Designing a minibinder against a plant SHSP domain protein

The target is an SHSP domain-containing protein from Mesangiospermae.

Target sequence: MTNTTSKDVAAFTDAKVDWRETPEAHVFKADLPGLKKEEVKVEVEDGNILQISGKRSSENEEKNDKWHRVERSSGKFMRRFKLPENAKVEEVKASMEKGVLSVTVPKMPERKPEVKSIDISG

Starting binder sequence: SREEARVENLRFTVDTLLDEMLKDPEMRRAVRRFKRKAARYRNDSRGFVRLVSREFVRIYDEWERRRQ

Modelled complex:
Amino acid sequence: MTNTTSKDVAAFTDAKVDWRETPEAHVFKADLPGLKKEEVKVEVEDGNILQISGKRSSENEEKNDKWHRVERSSGKFMRRFKLPENAKVEEVKASMEKGVLSVTVPKMPERKPEVKSIDISG
Amino acid sequence: SREEARVENLRFTVDTLLDEMLKDPEMRRAVRRFKRKAARYRNDSRGFVRLVSREFVRIYDEWERRRQ
């Protein structure tokens, strides 16, 4: 039986991920302050859905602590993106620095149409 | 706007997860019920976010548990 509280669900709805496309790659950036890289997963499903997920741990209550304001979110988060056909999903790279996750998906080289001449026999 | 784009990505995330959940016959009733509720918030971003917070996460946790 999983435990889900209202504080835990806020992380799911609060997750923020930007996606930009450069000539060479699709780049996703997520602000995940306070998360360790071991708490975050980057996966590609079915060859075309990039999934960024993780779990922000709740703080433990210490004996004799008084909490005057609690606004930080906790719990699971997830975002999914449909990658365009030009994405090289096998070359995805992810890094995390200073609470920012960067996921880079290289683009396939542009292939120009080729004209093939068909011989007519006879 | 940025807020509209963020909610649209949340809708995409939820919709694609619901499609995966439908592959499990035991999840179909819960998924269909959620979709009916979500339809009422098509033009209500804040209402949709609240619905996700109240109900979707529990459905998702149940589905993950069943997959393990």
């Amino acid at each position: 039986m999983t435990n889900t509280t209202s504080k835990d669900v806020a992380a799911f709805t609060d997750a923020k991920v930007d996606w930009r496309e450069t000539p060479e790659a699709h780049v996703f950036k997520a602000d995940l302050p306070g998360l360790k890289k071991e708490e975050v997963k980057v996966e590609v499903e079915d060859g075309n859905i990039l999934q960024i997920s993780g779990k922000r741990s709740s703080e433990n209550e210490e004996k004799n602590d008084k909490w005057h304001r609690v606004e930080r979110s906790s719990g699971k988060f997830m975002r999914r993106f449909k990658l365009p056909e030009n994405a090289k999903v096998e070359e995805v790279k992810a890094s995390m620095e200073k609470g920012v996750l960067s996921v880079t998906v290289p683009k396939m080289p542009e292939r120009k149409p080729e004209v093939k001449s068909i011989d007519i026999s006879g | 706007s940025r807020e509209e784009a963020r909610v649209e990505n949340l809708r995409f995330t939820v919709d694609t997860l619901l499609d995966e959940m439908l592959k499990d016959p035991e999840m179909r009733r819960a998924v269909r019920r959620f979709k009916r509720k979500a339809a009422r918030y098509r033009n209500d971003s804040r209402g949709f976010v609240r619905l996700v917070s109240r109900e979707f996460v529990r459905i998702y946790d149940e589905w993950e548990r069943r997959r393990q």

All structures and binding outcomes here are computed predictions, not measurements.

1. Problem: What happens when binder Asn9, in helix 1, changes to Arg? Solution: The variant ranks far worse than its parent, the best design so far. Asn9 hydrogen-bonds to target Arg79 and the backbone of Arg80, and rests against Phe81. With Arg, no reliable complex is predicted, perhaps because a long, positive side chain fits poorly against this arginine-bearing strand.

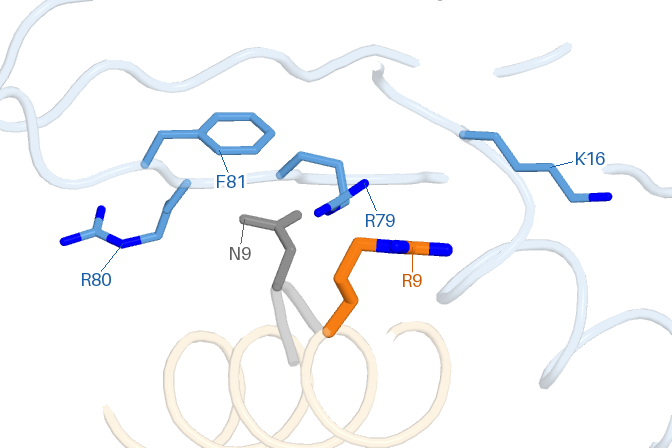
Binder Asn9 to Arg, with the old side chain gray, the new one orange, and target Lys16, Arg79, Arg80 and Phe81 blue. In every panel, a dashed line is a polar contact in that particular model; the text goes by what most predictions agree on, which may be fewer bonds.

2. Problem: How does Ser53 to Ala, in binder helix 3, fare? Solution: Predicted affinity is about the same, and the parent stays. Both side chains touch target Val9, suggesting that this nonpolar contact has no need of a hydroxyl.

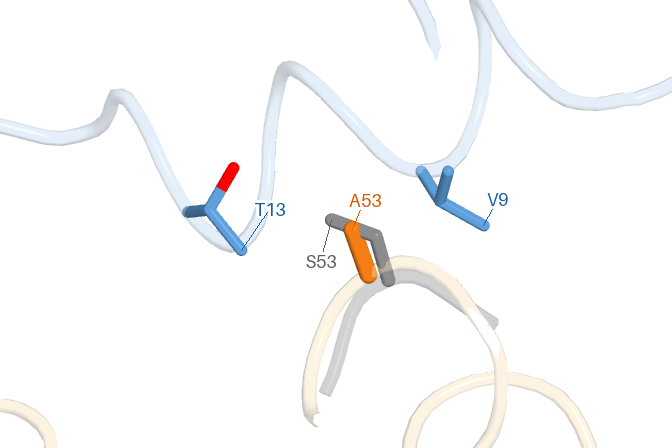
Binder Ser53 to Ala, beside target Val9 and Thr13.

3. Problem: What does Thr13 to Arg do in binder helix 1? Solution: The variant is predicted to bind far more weakly. The threonine lies against target Met78, Arg79 and Arg80, hydrogen-bonding to the Arg80 backbone. Arginine leaves the binder's placement uncertain, plausibly because it crowds this close approach.

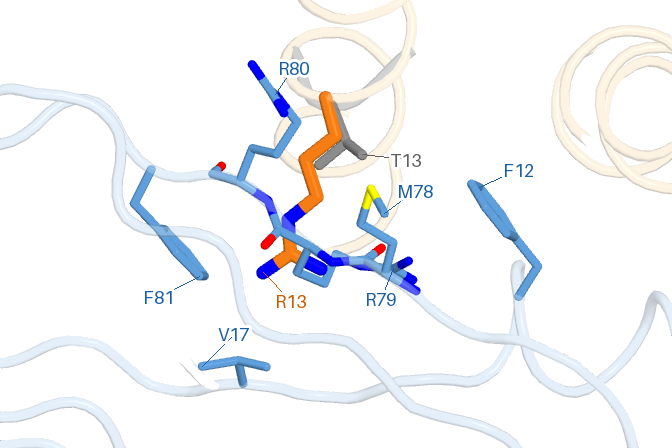
Binder Thr13 to Arg, overlaid on the parent's pose, with target Phe12 and Met78 through Phe81.

4. Problem: What follows from Arg6 to Tyr in binder helix 1? Solution: Predicted affinity increases greatly, and this variant becomes the parent. Arg6 only grazes target Ala15 and Lys16, whereas Tyr6 hydrogen-bonds to the backbone of target Thr13. The gain may reflect both that bond and the removal of a positive charge near Lys16.

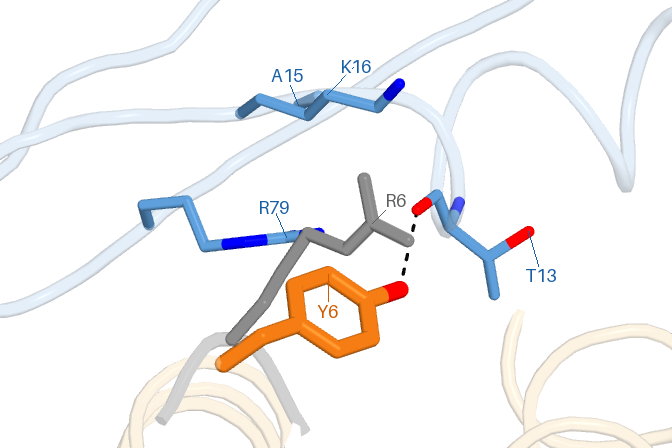
Binder Arg6 to Tyr, with target Thr13, Ala15, Lys16 and Arg79.

5. Problem: How does the binder respond to Asp19 to Pro in helix 1 together with Ser53 to Ala in helix 3? Solution: It ranks better, and both substitutions are carried forward. Position 19 has no lasting target contact either way. Ser53 touches target Val9 and hydrogen-bonds to target Thr13, while Ala53 simply rests against that threonine. Binder Asp61 gains a hydrogen bond to target Ser74, and binder Glu64 loses its salt bridge to target Lys76. Ala53 alone was neutral, but in a different parent, so neither substitution can take sole credit.

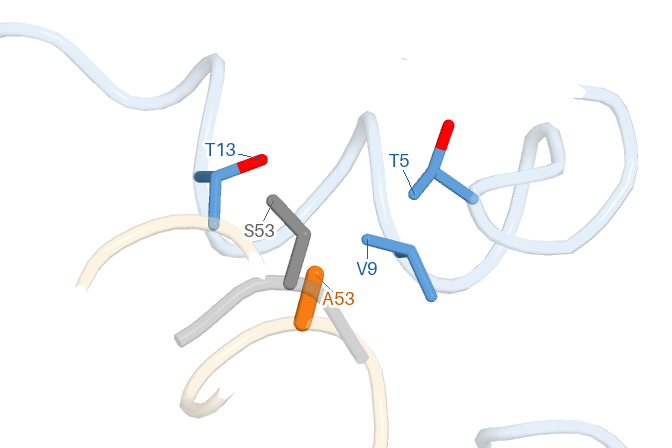
Binder Ser53 to Ala, with target Thr5, Val9 and Thr13.

6. Problem: What is the effect of Lys35 to Arg in binder helix 2? Solution: The ranking hardly moves, so Lys35 stays. The substitution preserves the positive charge, and neither residue steadily touches the target.

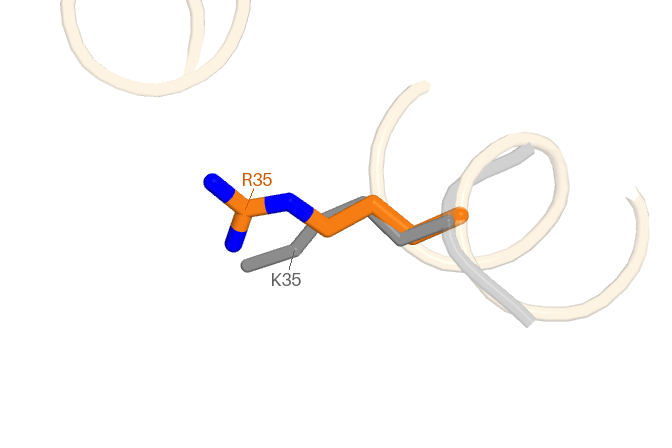
Binder Lys35 to Arg, with no target residue near enough to draw.

7. Problem: What comes of Glu20 to Asp in binder helix 1? Solution: The variant is predicted to bind more tightly and becomes the parent. Both acids sit near the like charge of target Glu45. Elsewhere, binder Val57 gains contact with target Val9, and binder Val49 loses contact with target Thr13. The shorter side chain may let the binder settle differently, but the contacts give no clear explanation.

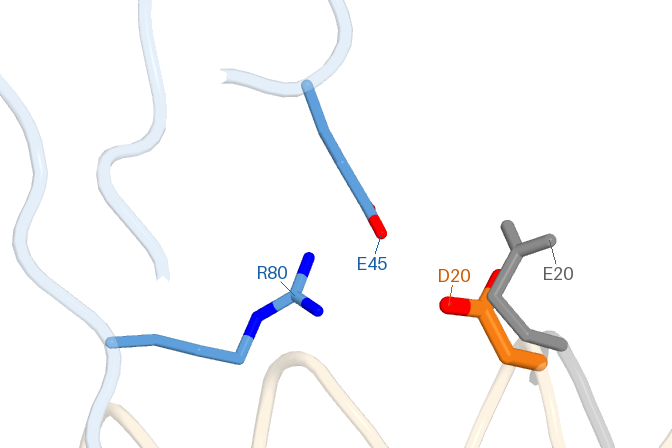
Binder Glu20 to Asp, near target Glu45 and Arg80.

8. Problem: How does Tyr60 to Phe, in binder helix 3, compare? Solution: It ranks worse. Either ring lies against target Phe12, Lys76 and Met78. Binder Leu10 gains contact with target Phe12, as do binder Val49 and Val52 with target Thr13, but packing is lost between binder Thr16 and target Arg80 and between binder Glu64 and target Lys76. The hydroxyl may suit the polar edge of this patch, though no hydrogen bond from it is seen.

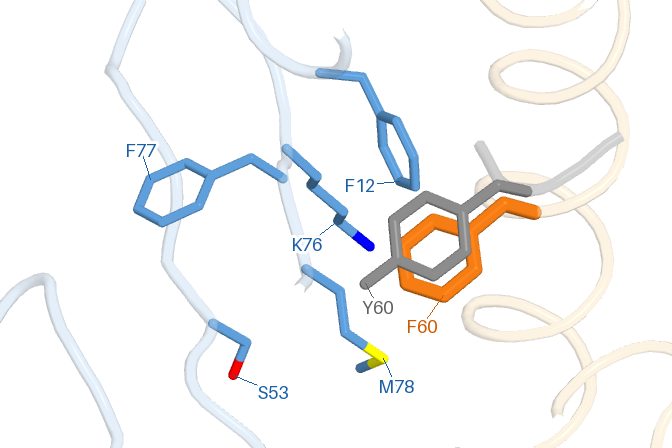
Binder Tyr60 to Phe, with target Phe12, Lys76 and Met78.

9. Problem: What if the binder takes Thr13 to Arg and Ala53 to Phe together? Solution: Predicted affinity decreases sharply. In the parent, binder Thr13 contacts target Met78, Arg79 and the Arg80 backbone, while Ala53 just brushes target Val9 and Thr13. The variant has no dependable docked arrangement. Arg13 alone was already damaging, so the effect of Phe53 is unknown.

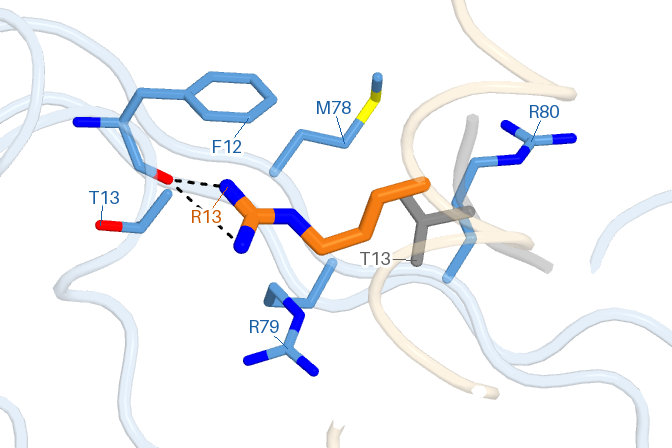
Binder Thr13 to Arg, with target Phe12, Met78, Arg79 and Arg80.

10. Problem: Where does binder Tyr60 to Ile rank? Solution: It ranks far worse than the parent. Ile60 keeps target Met78 but loses Phe12 and Lys76. Binder Val49 regains target Thr13, while binder Val57 parts from target Val9. A short, branched side chain apparently cannot span the surface that a ring covers.

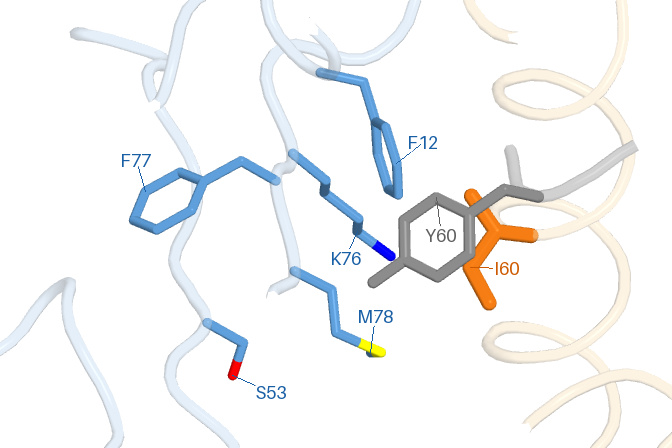
Binder Tyr60 to Ile, with target Phe12, Lys76 and Met78.

11. Problem: What does binder Thr13 to Gln do? Solution: The variant is predicted to bind much more weakly. Threonine's fit against target Met78 and Arg79 and its bond to the Arg80 backbone give way to an uncertain complex. Glutamine is neutral and can hydrogen-bond, so shape probably matters here beyond charge or polarity.

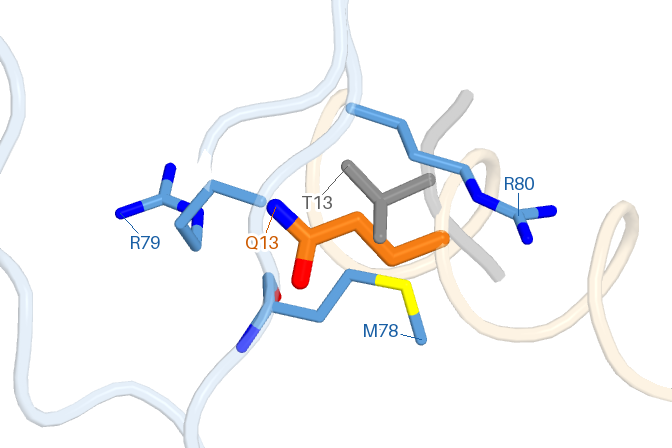
Binder Thr13 to Gln, beside target Met78, Arg79 and Arg80.

12. Problem: How does binder Asn9 to Met turn out? Solution: Predicted affinity decreases greatly. Asn9 bonds to the backbone of target Arg80 and touches Phe81, whereas the Met variant cannot be placed reliably. Methionine lacks the amide that probably pairs with the target strand.

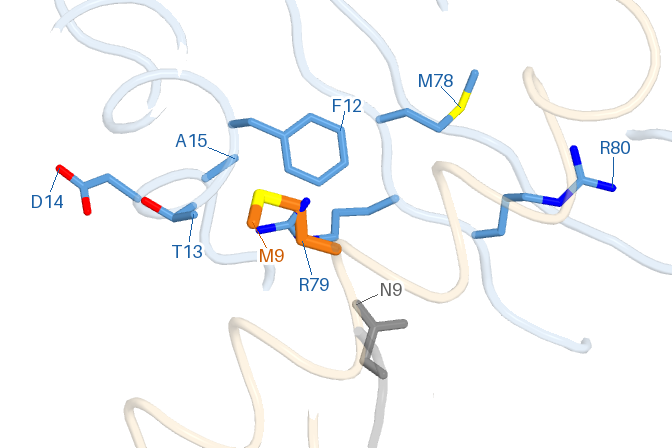
Binder Asn9 to Met, overlaid on the parent's pose, with target Phe12 through Ala15 and Met78 through Arg80.

13. Problem: What happens with Val31 to Ala in binder helix 2? Solution: The variant ranks about level with the parent and is not adopted. Neither side chain makes a persistent target contact, and the binder seems to tolerate the smaller one.

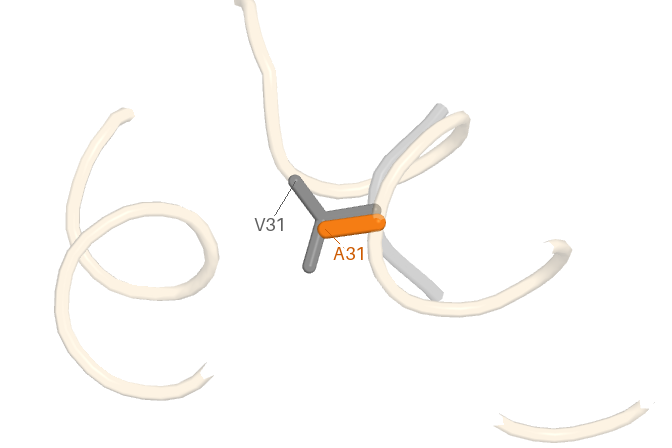
Binder Val31 to Ala, with no target residue within drawing distance.

14. Problem: What results from pairing Thr13 to Asn with Thr16 to Phe in binder helix 1? Solution: The pair ranks far worse. Both threonines hydrogen-bond to target Arg80, Thr13 to its backbone, and Thr16 also leans against it. No trustworthy complex emerges for the variant. Disturbing these bonds is a plausible cause, but the substitutions cannot be judged separately.

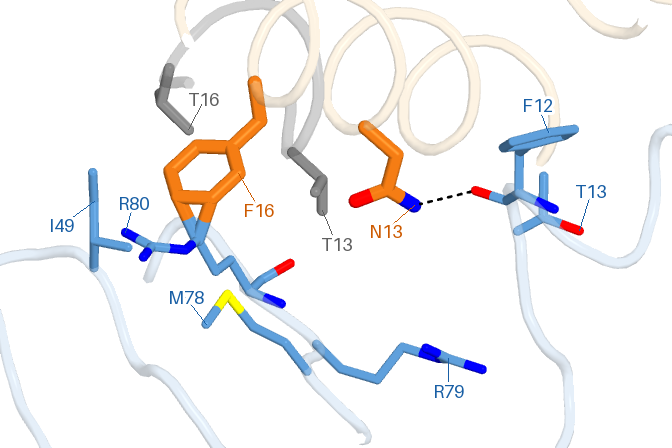
Binder Thr13 to Asn and Thr16 to Phe, with target Ile49, Met78, Arg79 and Arg80.

15. Problem: How does binder Asp20 to Gly fare? Solution: It is predicted to bind far more weakly. Gly20 removes the like charge near target Glu45 and makes no stable contact. Binder Leu10 picks up target Phe12, and binder Val49 and Val52 pick up target Thr13, while binder Val57 loses target Val9. These shifts do not explain the drop, but flexible glycine may destabilize helix 1.

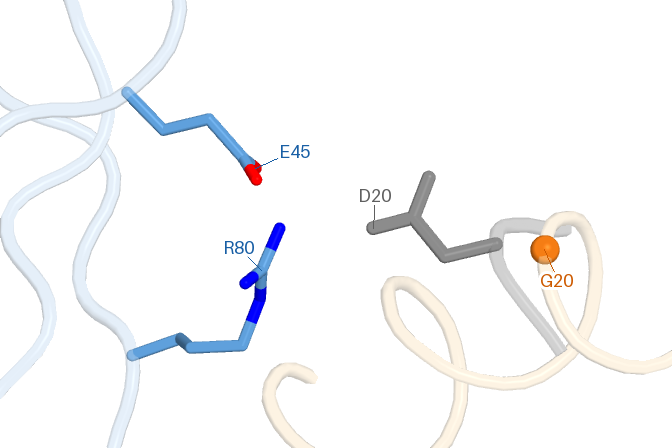
Binder Asp20 to Gly, near target Glu45 and Arg80.

16. Problem: What is the effect of binder Asn9 to Tyr? Solution: Predicted affinity decreases steeply. Asparagine meets the target's Arg80 backbone and Phe81, but tyrosine yields no convincing bound structure. As with Arg and Met, a larger side chain seems unable to reproduce the short amide's geometry.

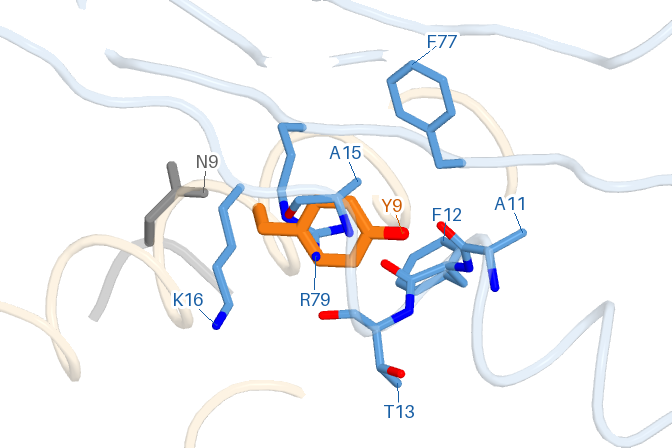
Binder Asn9 to Tyr, overlaid on the parent's pose, with target Phe12, Lys16, Phe77 and Arg79.

17. Problem: What does Arg58 to Gln do in binder helix 3? Solution: Predicted affinity is essentially unchanged, and the parent stays. Arg58 skims target Thr4, and Gln58 packs against it, but this loop contact appears to add little.

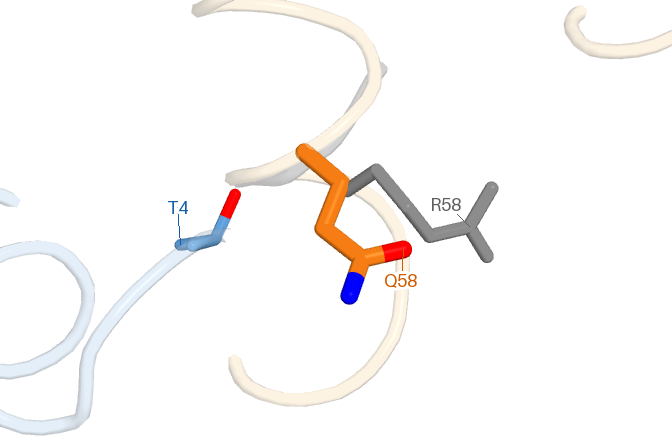
Binder Arg58 to Gln, beside target Thr4.

The best design is variant 7, carrying Arg6 to Tyr, Asp19 to Pro, Glu20 to Asp and Ser53 to Ala. It ranks far better than the start, and its interface is predicted with confidence.

Final binder sequence: SREEAYVENLRFTVDTLLPDMLKDPEMRRAVRRFKRKAARYRNDSRGFVRLVAREFVRIYDEWERRRQ

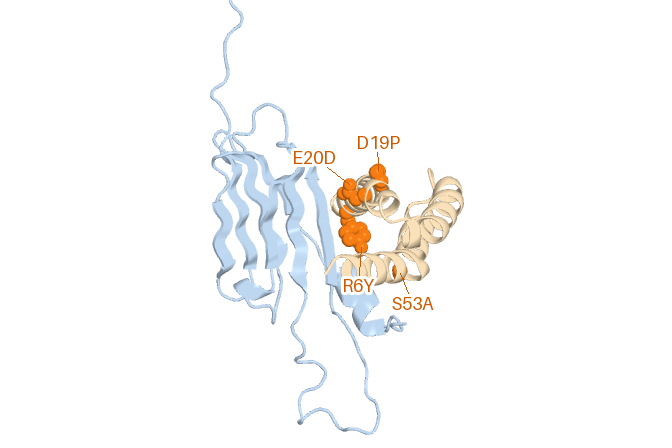
The final complex, with the target pale blue, the binder pale orange and the substituted side chains as orange spheres.

The predictions favor compact polar residues on binder helix 1, facing the target strand from Met78 to Lys82. Binder Asn9 and Thr13 hydrogen-bond to the target's Arg80 backbone, supported by binder Phe12, Thr16 and Leu17. Binder Tyr6 reaches the backbone of target Thr13, and position 20 does better with Asp than with Glu or Gly.

On helix 3, they favor a nonpolar face, with binder Val52, Phe56 and Val57 covering target Phe12, and a tyrosine at 60 spanning target Phe12, Lys76 and Met78. They argue against larger residues at binder positions 9 and 13, glycine at 20, and removing the hydroxyl or ring at 60. The substitutions tried at binder positions 31, 35 and 58 make little predicted difference.